Target, an HTH cro/C1-type domain-containing protein from Eubacteriales: MTDSRKLKAVIIEKGFTQDQIAELIGMSSATFSYKLNNKVEFKASEILIISKVLELTTQQTMDIFFAENVENKSTKLSAST

Starting antibody Fv: VH: DVQLQESGPSLVKPSQTLSLTCSVTGDVSTINGLSWIRKFPGNRLEYMGYVDKDGVTNYNPSLKSRISITRDTSKNQYYLDLNSVTTEDTATYYCANGIIEYWGQGTLVTVSA VL: DIVLTQSPATLSVTPGNSVSLSCRASQSVLMMLHWYQQKSHESPRLLIKYARYRASGIPSRFRGRGRGTRFRLSINSVETEDFGMYFCQQSFGWNDTFGGGTKLEIK

Predicted starting complex, target first:
Amino acid sequence: MTDSRKLKAVIIEKGFTQDQIAELIGMSSATFSYKLNNKVEFKASEILIISKVLELTTQQTMDIFFAENVENKSTKLSAST
Amino acid sequence: DVQLQESGPSLVKPSQTLSLTCSVTGDVSTINGLSWIRKFPGNRLEYMGYVDKDGVTNYNPSLKSRISITRDTSKNQYYLDLNSVTTEDTATYYCANGIIEYWGQGTLVTVSA
Amino acid sequence: DIVLTQSPATLSVTPGNSVSLSCRASQSVLMMLHWYQQKSHESPRLLIKYARYRASGIPSRFRGRGRGTRFRLSINSVETEDFGMYFCQQSFGWNDTFGGGTKLEIK
């Protein structure tokens, strides 16, 4: 799952537009928006390119592209005591 | 604004280890990783490797048996160690940020008996 | 490794004229191709990132284009401060690589 809010925030912080990121990875803006909204997952090769372009650390890449639902995490914590 | 500065010896004997420090000042929070690049006599540039904020490294395969890039985040310093140097390692050594946008001034290291 | 071949090796130009520098990659690097200028006794300076986006503070006379394996850097109306070395660099592959450089010199 992609954390859309974190990804959008980093794109802006690094001075890019979503259209520019799509162009850099060889993707239409429509397809990028589809993937950004979790209609289709990003491919591993796309994640690697985006991570290089946005200067993501390994941890940031995991947090953005392999995100867990925060509500699910809270539920797990409560159940496990 | 971020500033990068290389430091270390200017002369190293063959078979020894070349050790350099890159000190990062200014907006250090904008640095997510650090690259080392060298320029040989004759204007050839060579990417040596990179270390990210989490300590994950990526090394030029031609150097992988001899190179170590490390960091001390409490000091905002990054280190290059190149083992078993020869005269062919004579070059100007630069540190740069991970996307190779900001460069240090460079330091000339001569390997000579 | 991805080999970057720059041509010509040397380019002589009269100030005021325009030039174009070439960089060819041995395999596709998409748009992950960057251009640097290095003047004598200076560190390299990023000019163009990702094939066509000028770095901050770079004059508009510098323009990049290309995608895949063929890239060009254009300098319209060369100024005296533009003479020096120009390098391309790719960041697509496992190992970043640089081209051999083009020397831009006064005719």
């Amino acid at each position: 799952m992609t954390d859309s809010r974190k990804l959008k925030a980093v794109i802006i912080e690094k001075g890019f537009t979503q259209d520019q990121i799509a162009e850099l990875i060889g993707m239409s803006s429509a397809t990028f928006s589809y993937k950004l909204n979790n209609k289709v997952e990003f491919k591993a090769s796309e994640i690697l390119i985006i991570s290089k372009v946005l200067e993501l650390t390994t941890q940031q890449t995991m947090d953005i592209f392999f995100a867990e639902n925060v509500e699910n995490k809270s539920t797990k914590l409560s159940a496990s005591t | 604004d971020v500033q990068l500065q290389e430091s270390g010896p200017s002369l190293v004997k063959p078979s020894q280890t070349l050790s350099l420090t890159c000190s990062v000042t200014g907006d250090v929070s904008t640095i997510n990783g650090l690259s080392w690049i060298r320029k040989f006599p004759g204007n050839r540039l060579e990417y040596m490797g990179y270390v990210d904020k989490d300590g994950v490294t990526n090394y030029n395969p031609s150097l992988k048996s001899r190179i170590s890039i490390t960091r001390d985040t409490s000091k905002n310093q990054y280190y290059l160690d190149l083992n078993s140097v020869t005269t062919e390692d004579t070059a100007t050594y630069y540190c740069a940020n991970g996307i190779i946008e900001y460069w240090g001034q460079g330091t000339l290291v001569t390997v000579s008996a | 490794d991805i080999v970057l071949t720059q041509s010509p090796a040397t380019l002589s130009v009269t100030p005021g004229n325009s030039v174009s520098l070439s960089c060819r990659a041995s395999q596709s690097v998409l748009m992950m191709l960057h251009w640097y200028q290095q003047k004598s006794h200076e560190s390299p300076r990023l000019l163009i990132k990702y094939a066509r986006y000028r770095a901050s503070g770079i004059p508009s006379r510098f323009r990049g284009r290309g995608r895949g394996t063929r890239f060009r850097l254009s300098i319209n109306s060369v100024e005296t401060e533009d003479f020096g070395m120009y390098f391309c660099q790719q960041s697509f592959g496992w190992n970043d690589t640089f081209g051999g450089g083009t020397k831009l010199e006064i005719k």

The site comprises target helix residues Lys14, Gln20, Glu23, Leu24, Ile49, Lys52, Val53 and Thr58 to Gln60, with loop residues Phe16 and Glu55 to Thr57. Initially, the light chain covers the nonpolar residues and bonds to Glu23 and Lys52, while the heavy chain meets Glu55 and Gln59. Antibody residues are labelled heavy or light and numbered sequentially along each chain. All structures and binding effects are computed and may be mistaken.

## Step 1: heavy position 54, light position 52

Heavy D54N with light R52G is predicted to destabilize the complex. Heavy Asp54 hydrogen-bonds to the backbone of target Gln59, whereas Asn only grazes Thr57. Light Gly52 gives up the arginine's salt bridge to target Glu23. Each mutation removes a polar contact, and their costs cannot be separated. The starting design remains the parent sequence.

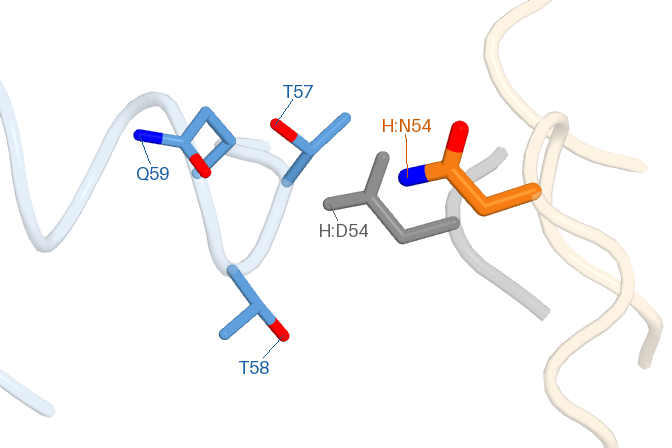
Heavy D54N near target Thr57, Thr58 and Gln59, with the old side chain gray, the new one orange and target residues blue. In every panel, a dashed line is a polar contact in that particular model; the description keeps to bonds found in a majority of the models.

## Step 2: heavy position 52, light position 50

Heavy D52E with light Y50R scores far below the parent sequence and is discarded. No reliable pose emerges, so the new contacts are unknown. Heavy Asp52 only brushes target Thr58, but light Tyr50, in CDR-L2, rests on target Phe16, Leu24 and Val53. That nonpolar patch is plausibly a poor place for a charge.

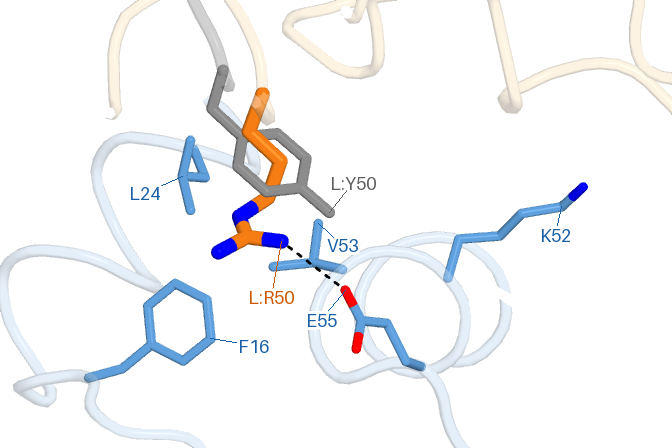
Light Y50R with target Phe16, Leu24, Lys52, Val53 and Glu55.

## Step 3: heavy position 54, light position 96

Heavy D54E with light D96Y gives a predicted gain, and both are carried forward. Longer than Asp by a methylene, heavy Glu54 in CDR-H2 keeps the bond to the target Gln59 backbone, adds one to Thr57 and packs against both residues. Light position 96 hardly meets target Lys52 before or after. The contacts suggest that glutamate's reach matters, although neither mutation is tested alone.

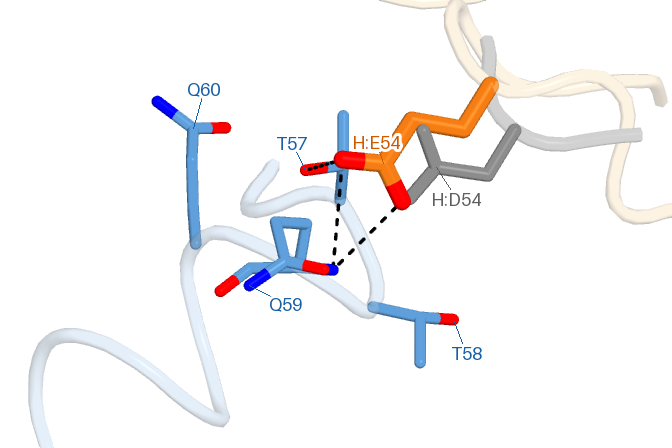
Heavy D54E beside target Thr57 to Gln60.

## Step 4: heavy position 52, light position 53

Heavy D52E with light Y53W is predicted to stabilize the complex, and this variant becomes the parent sequence. Heavy Glu52 packs against target Thr57 and Thr58 and hydrogen-bonds to both the side chain and backbone of Thr58, which Asp scarcely reaches. Light Trp53 gives up the tyrosine's bond to target Glu23, but its larger ring extends from Gln20 onto Phe16 and Leu24. Heavy Asn32 and light Met32 also gain packing, on target Thr57 and Val53 respectively. The presence of D52E here points to Y50R as the likelier problem in step 2.

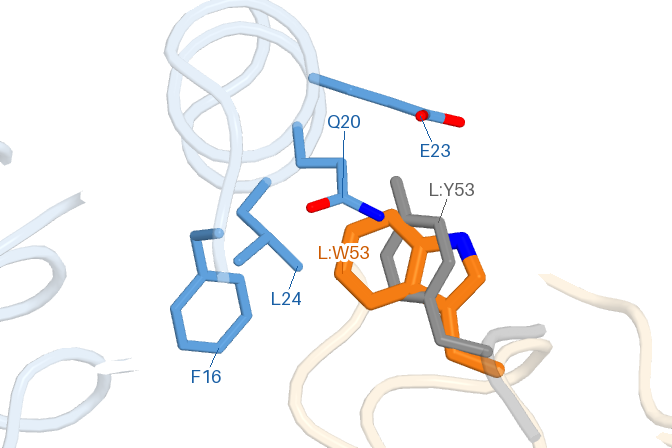
Light Y53W with target Phe16, Gln20, Glu23 and Leu24.

## Step 5: heavy position 30, light position 92

Heavy T30K with light F92L is predicted to be tolerated, without benefit, and is not kept. Heavy position 30 stays at the fringe of target Glu55. Light Leu92 adds packing on target Ile49 and retains the bond to Lys52, which comes from the antibody backbone and needs no particular side chain.

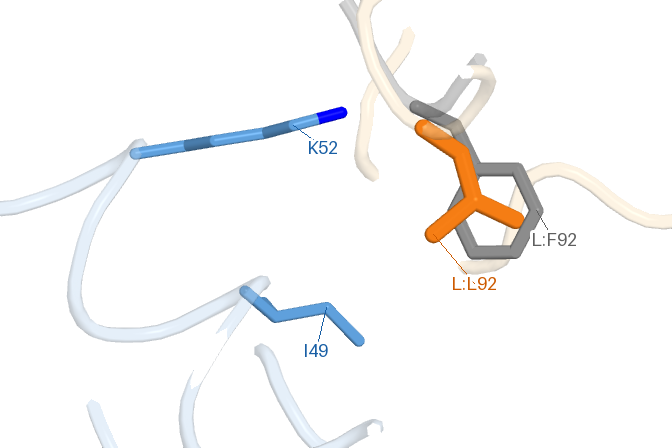
Light F92L near target Ile49 and Lys52.

## Step 6: heavy position 99, light position 30

Heavy I99K with light L30Q is a predicted loss, and the parent sequence stands. Heavy Lys99 lies against target Glu55 as Ile does, forming no salt bridge despite its charge. Light Gln30 gains packing on target Ile49, and light Arg52 and Trp53 on Glu23. However, heavy Asn32 loses its bond to the target Glu55 backbone, and both it and heavy Glu52 lose packing on Thr57, which may outweigh those additions.

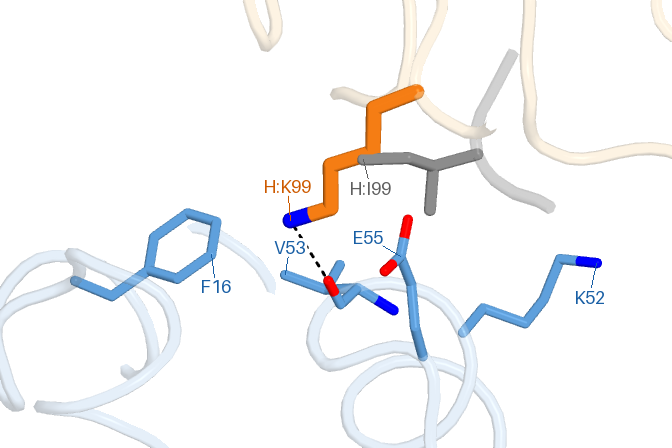
Heavy I99K with target Phe16, Lys52, Val53 and Glu55.

## Step 7: heavy position 54, light position 50

Heavy E54D with light Y50F scores below the parent sequence and is dropped. The shorter heavy Asp54 no longer packs on target Thr57 and only skims Thr58 and Gln59. Light Phe50 still covers target Leu24 and Val53, and also meets Phe16. The reversal at heavy 54 agrees with step 3, though the missing tyrosine hydroxyl may contribute.

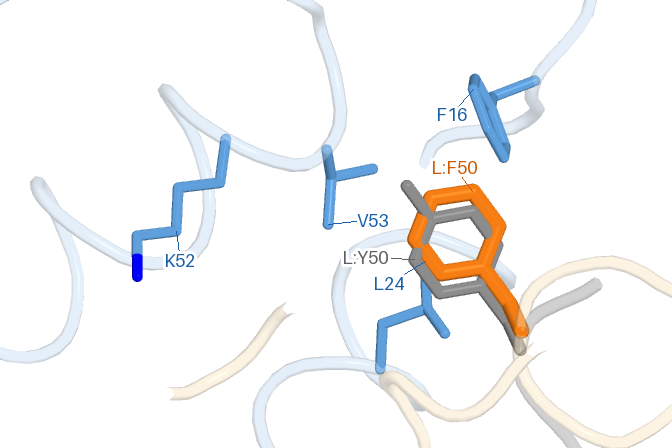
Light Y50F with target Phe16, Leu24, Lys52 and Val53.

## Step 8: heavy positions 52, 56 and 99

Heavy E52V, V56G and I99V together are predicted to be damaging and are not retained. Heavy Val52 cannot make the glutamate's hydrogen bonds and loses contact with target Thr57 and Thr58. Heavy Gly56 sheds only a marginal contact, and heavy Val99 still rests on target Glu55. Packing by heavy Asn32 and light Met32 also declines, but the lost Thr58 bonds seem the likeliest cause.

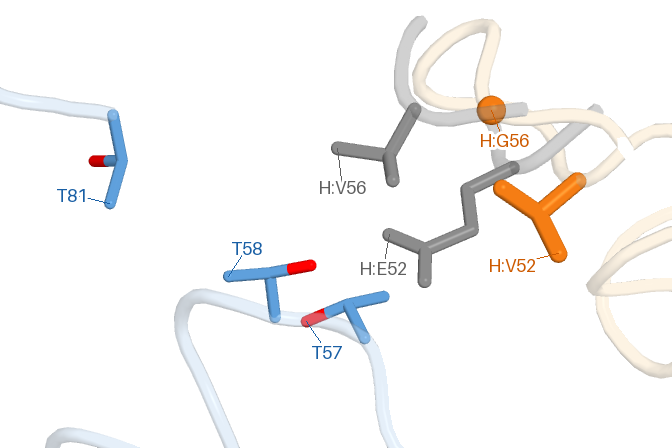
Heavy E52V and V56G with target Thr57 and Thr58.

## Step 9: heavy positions 97 and 99, light position 93

Heavy N97H and I99S with light G93D yield a predicted loss, leaving the parent sequence unchanged. In CDR-H3, His97 loses a faint contact with target Glu55, while Ser99 maintains packing there. Light Asp93 lacks the glycine's backbone bond to target Lys52 and forms no salt bridge in its place. Light Arg67, in the framework, also loses its bond to the target Glu23 backbone. These missing bonds may account for the decline.

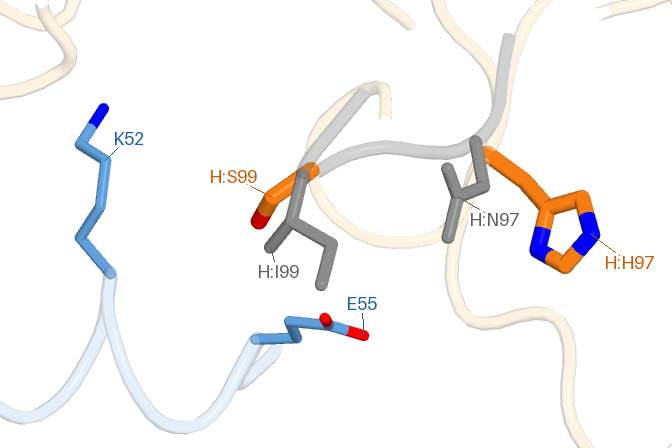
Heavy I99S and N97H near target Lys52 and Glu55.

## Step 10: light positions 32, 50 and 93

Light M32D, Y50L and G93A are predicted to destabilize the complex severely, and all are dropped. Light Met32, in CDR-L1, packs on target Ile49, Lys52 and Val53, whereas the short, charged Asp is poorly suited to that surface and makes little contact. Light Leu50 still covers the nonpolar patch, but light Ala93 loses the bond to target Lys52. Losses of packing and bonding probably combine.

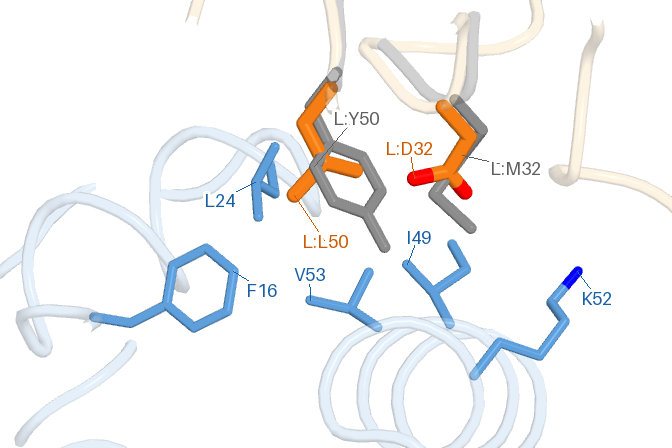
Light Y50L and M32D with target Phe16, Leu24, Ile49, Lys52 and Val53.

## Step 11: heavy position 97, light position 93

Heavy N97L with light G93P scores far below the parent sequence and is set aside. Heavy Leu97 makes no lasting target contact. Light Pro93 keeps a backbone bond to target Lys52, but neighboring light Ser91 and Phe92 lose theirs, suggesting that proline's rigid ring distorts CDR-L3. Heavy Glu52 also loses packing on target Thr58. New contacts from light Leu30 and Tyr50 evidently do not compensate.

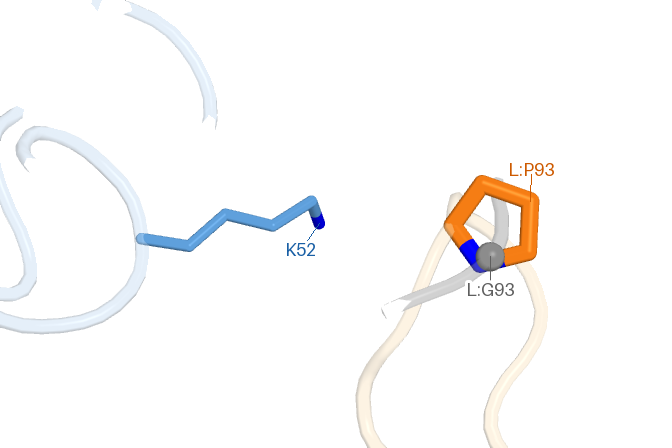
Light G93P beside target Lys52.

## Step 12: heavy positions 33 and 99, light position 31

Heavy G33I and I99N with light M31L are predicted to be advantageous, and all enter the parent sequence. Heavy Ile33, in CDR-H1, packs on target Glu55 where Gly makes no steady contact. Heavy Asn99 preserves packing on Glu55, bonds to it through its own backbone and also bonds to the target Val53 backbone. Light Leu31 covers target Glu23 and Leu24 as Met does.

Heavy Asn97 and Gly98 now hydrogen-bond to target Glu55 too, and the like charge of heavy Glu101 is no longer close to it. Heavy Asn32 loses its contacts with target Glu55 and Thr57. Surrounding the carboxylate with neutral donors plausibly explains the gain, though no mutation is isolated.

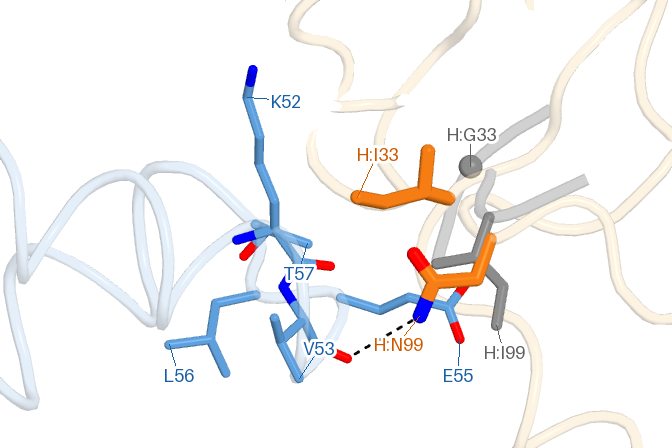
Heavy I99N and G33I with target Lys52, Val53, Glu55, Leu56 and Thr57.

## Step 13: heavy position 52, light position 96

Heavy E52I with light Y96K produces a large predicted loss and is not kept. Like Val earlier, heavy Ile52 forfeits the packing and bonds at target Thr57 and Thr58. Heavy Glu54 and Asn97 also lose their bonds to target Thr57 and Glu55, respectively. Light Lys96 gives up only a slight contact with target Lys52, so the heavy mutation is the stronger suspect.

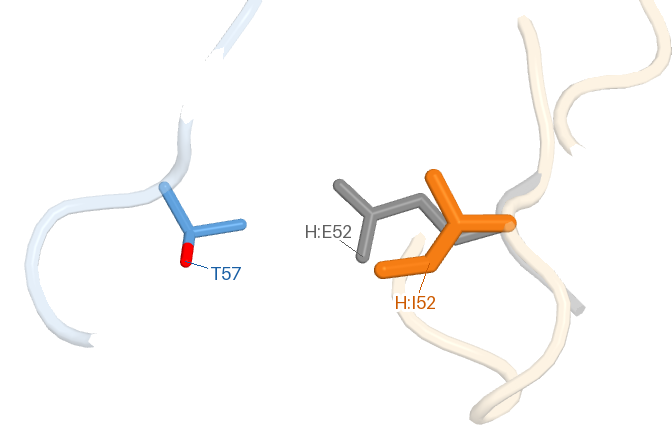
Heavy E52I near target Thr57, with the old binder laid onto the new pose.

## Step 14: heavy positions 52 and 56, light position 50

Heavy E52L and V56Y with light Y50M are predicted to be highly damaging, and the parent sequence stays. The pose is too uncertain for contacts to explain the result. Chemically, the variant removes both the carboxylate that bonds to target Thr58 and the ring that covers Phe16, Leu24 and Val53, while adding bulk at heavy 56.

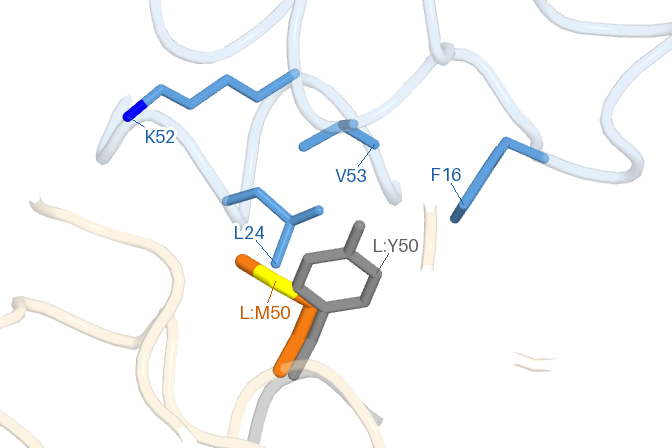
Light Y50M with target Phe16, Leu24, Lys52 and Val53, the variant laid onto the earlier design's pose.

## Step 15: heavy position 98, light position 50

Heavy G98E with light Y50N scores far below the parent sequence and is discarded. Heavy Glu98 brings a negative charge toward target Glu55 and loses the glycine's backbone bond to it. Heavy Ile33, Asn97 and Asn99 lose Glu55 contacts as well, although light Lys49 gains a salt bridge there. The small, polar light Asn50 retains only Leu24 of the target's nonpolar patch. Either disruption could be costly.

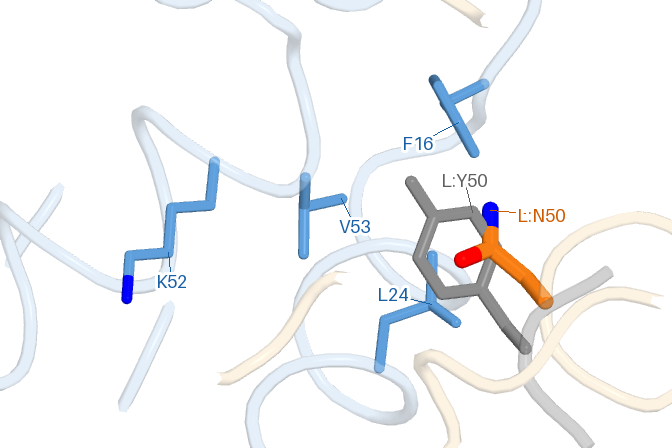
Light Y50N with target Phe16, Leu24, Lys52 and Val53.

## Step 16: heavy position 56, light position 29

Heavy V56I with light V29I is predicted to be neutral and is not carried forward. The larger heavy Ile56 packs on target Thr58, while light position 29 stays clear of the target. Heavy Asn99 loses its backbone bond to target Glu55, perhaps offsetting the added packing.

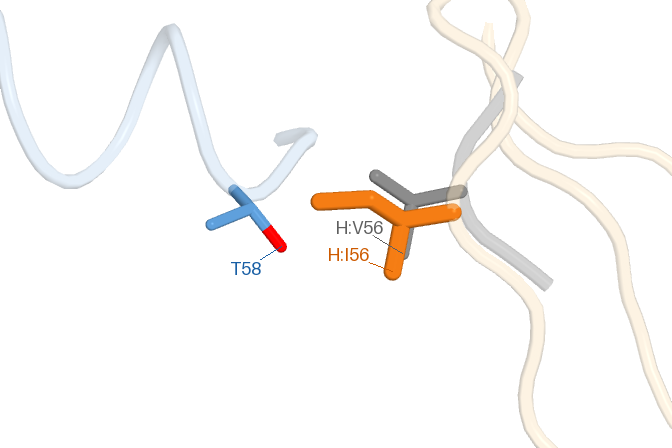
Heavy V56I beside target Thr58.

## Step 17: light positions 52 and 94

Light R52S with W94D scores level with the parent sequence, which is retained. Light Ser52 loses the salt bridge to target Glu23, and light position 94 remains marginal to target Lys52. The salt bridge thus appears dispensable here, hinting that the loss in step 1 owes more to heavy D54N or to the glycine itself.

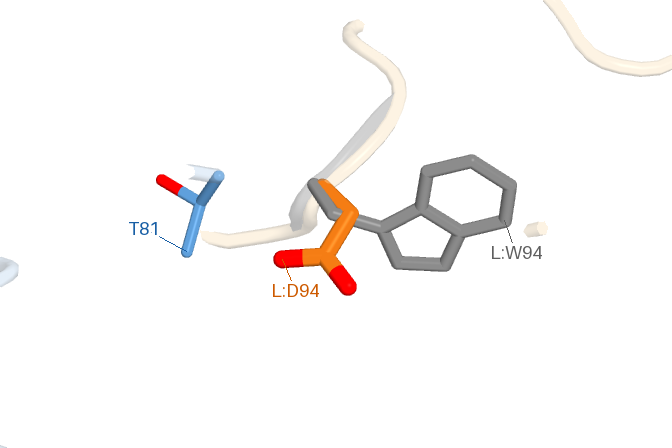
Light W94D and target Thr81, with the old binder laid onto the new pose.

## Final design

The best design comes from step 12. It carries heavy G33I, D52E, D54E and I99N with light M31L, Y53W and D96Y. It has a confidently modelled interface and a large predicted gain over the start.

Final sequence: VH: DVQLQESGPSLVKPSQTLSLTCSVTGDVSTINILSWIRKFPGNRLEYMGYVEKEGVTNYNPSLKSRISITRDTSKNQYYLDLNSVTTEDTATYYCANGNIEYWGQGTLVTVSA VL: DIVLTQSPATLSVTPGNSVSLSCRASQSVLLMLHWYQQKSHESPRLLIKYARWRASGIPSRFRGRGRGTRFRLSINSVETEDFGMYFCQQSFGWNYTFGGGTKLEIK

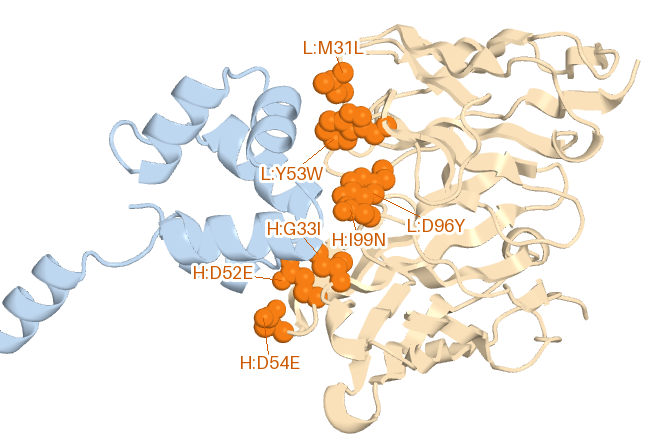
The whole final complex, with the target pale blue, the binder pale orange and side chains that differ from the start as orange spheres.

## What the predictions favor

On the heavy chain, the predictions favor glutamates at 52 and 54, long enough to hydrogen-bond with the target's Thr57 to Gln59 stretch. Target Glu55 is best met by neutral donors from heavy Asn97, Gly98 and Asn99, with heavy Ile33 packed alongside.

On the light chain, they favor aromatic Tyr50 and Trp53 over the target patch of Phe16, Leu24 and Val53, flanked by nonpolar light Leu31 and Met32. The backbone of light 91 to 93 holds target Lys52, preferably with glycine at 93. Light 52, 92 and 94 and heavy 30 appear more permissive.

Variants to avoid have aliphatic residues at heavy 52, shorter side chains at heavy 54, an acid at heavy 98 or light 32, or a replacement for light Tyr50 or Gly93. Because every step combines mutations, these preferences for individual positions remain inferences.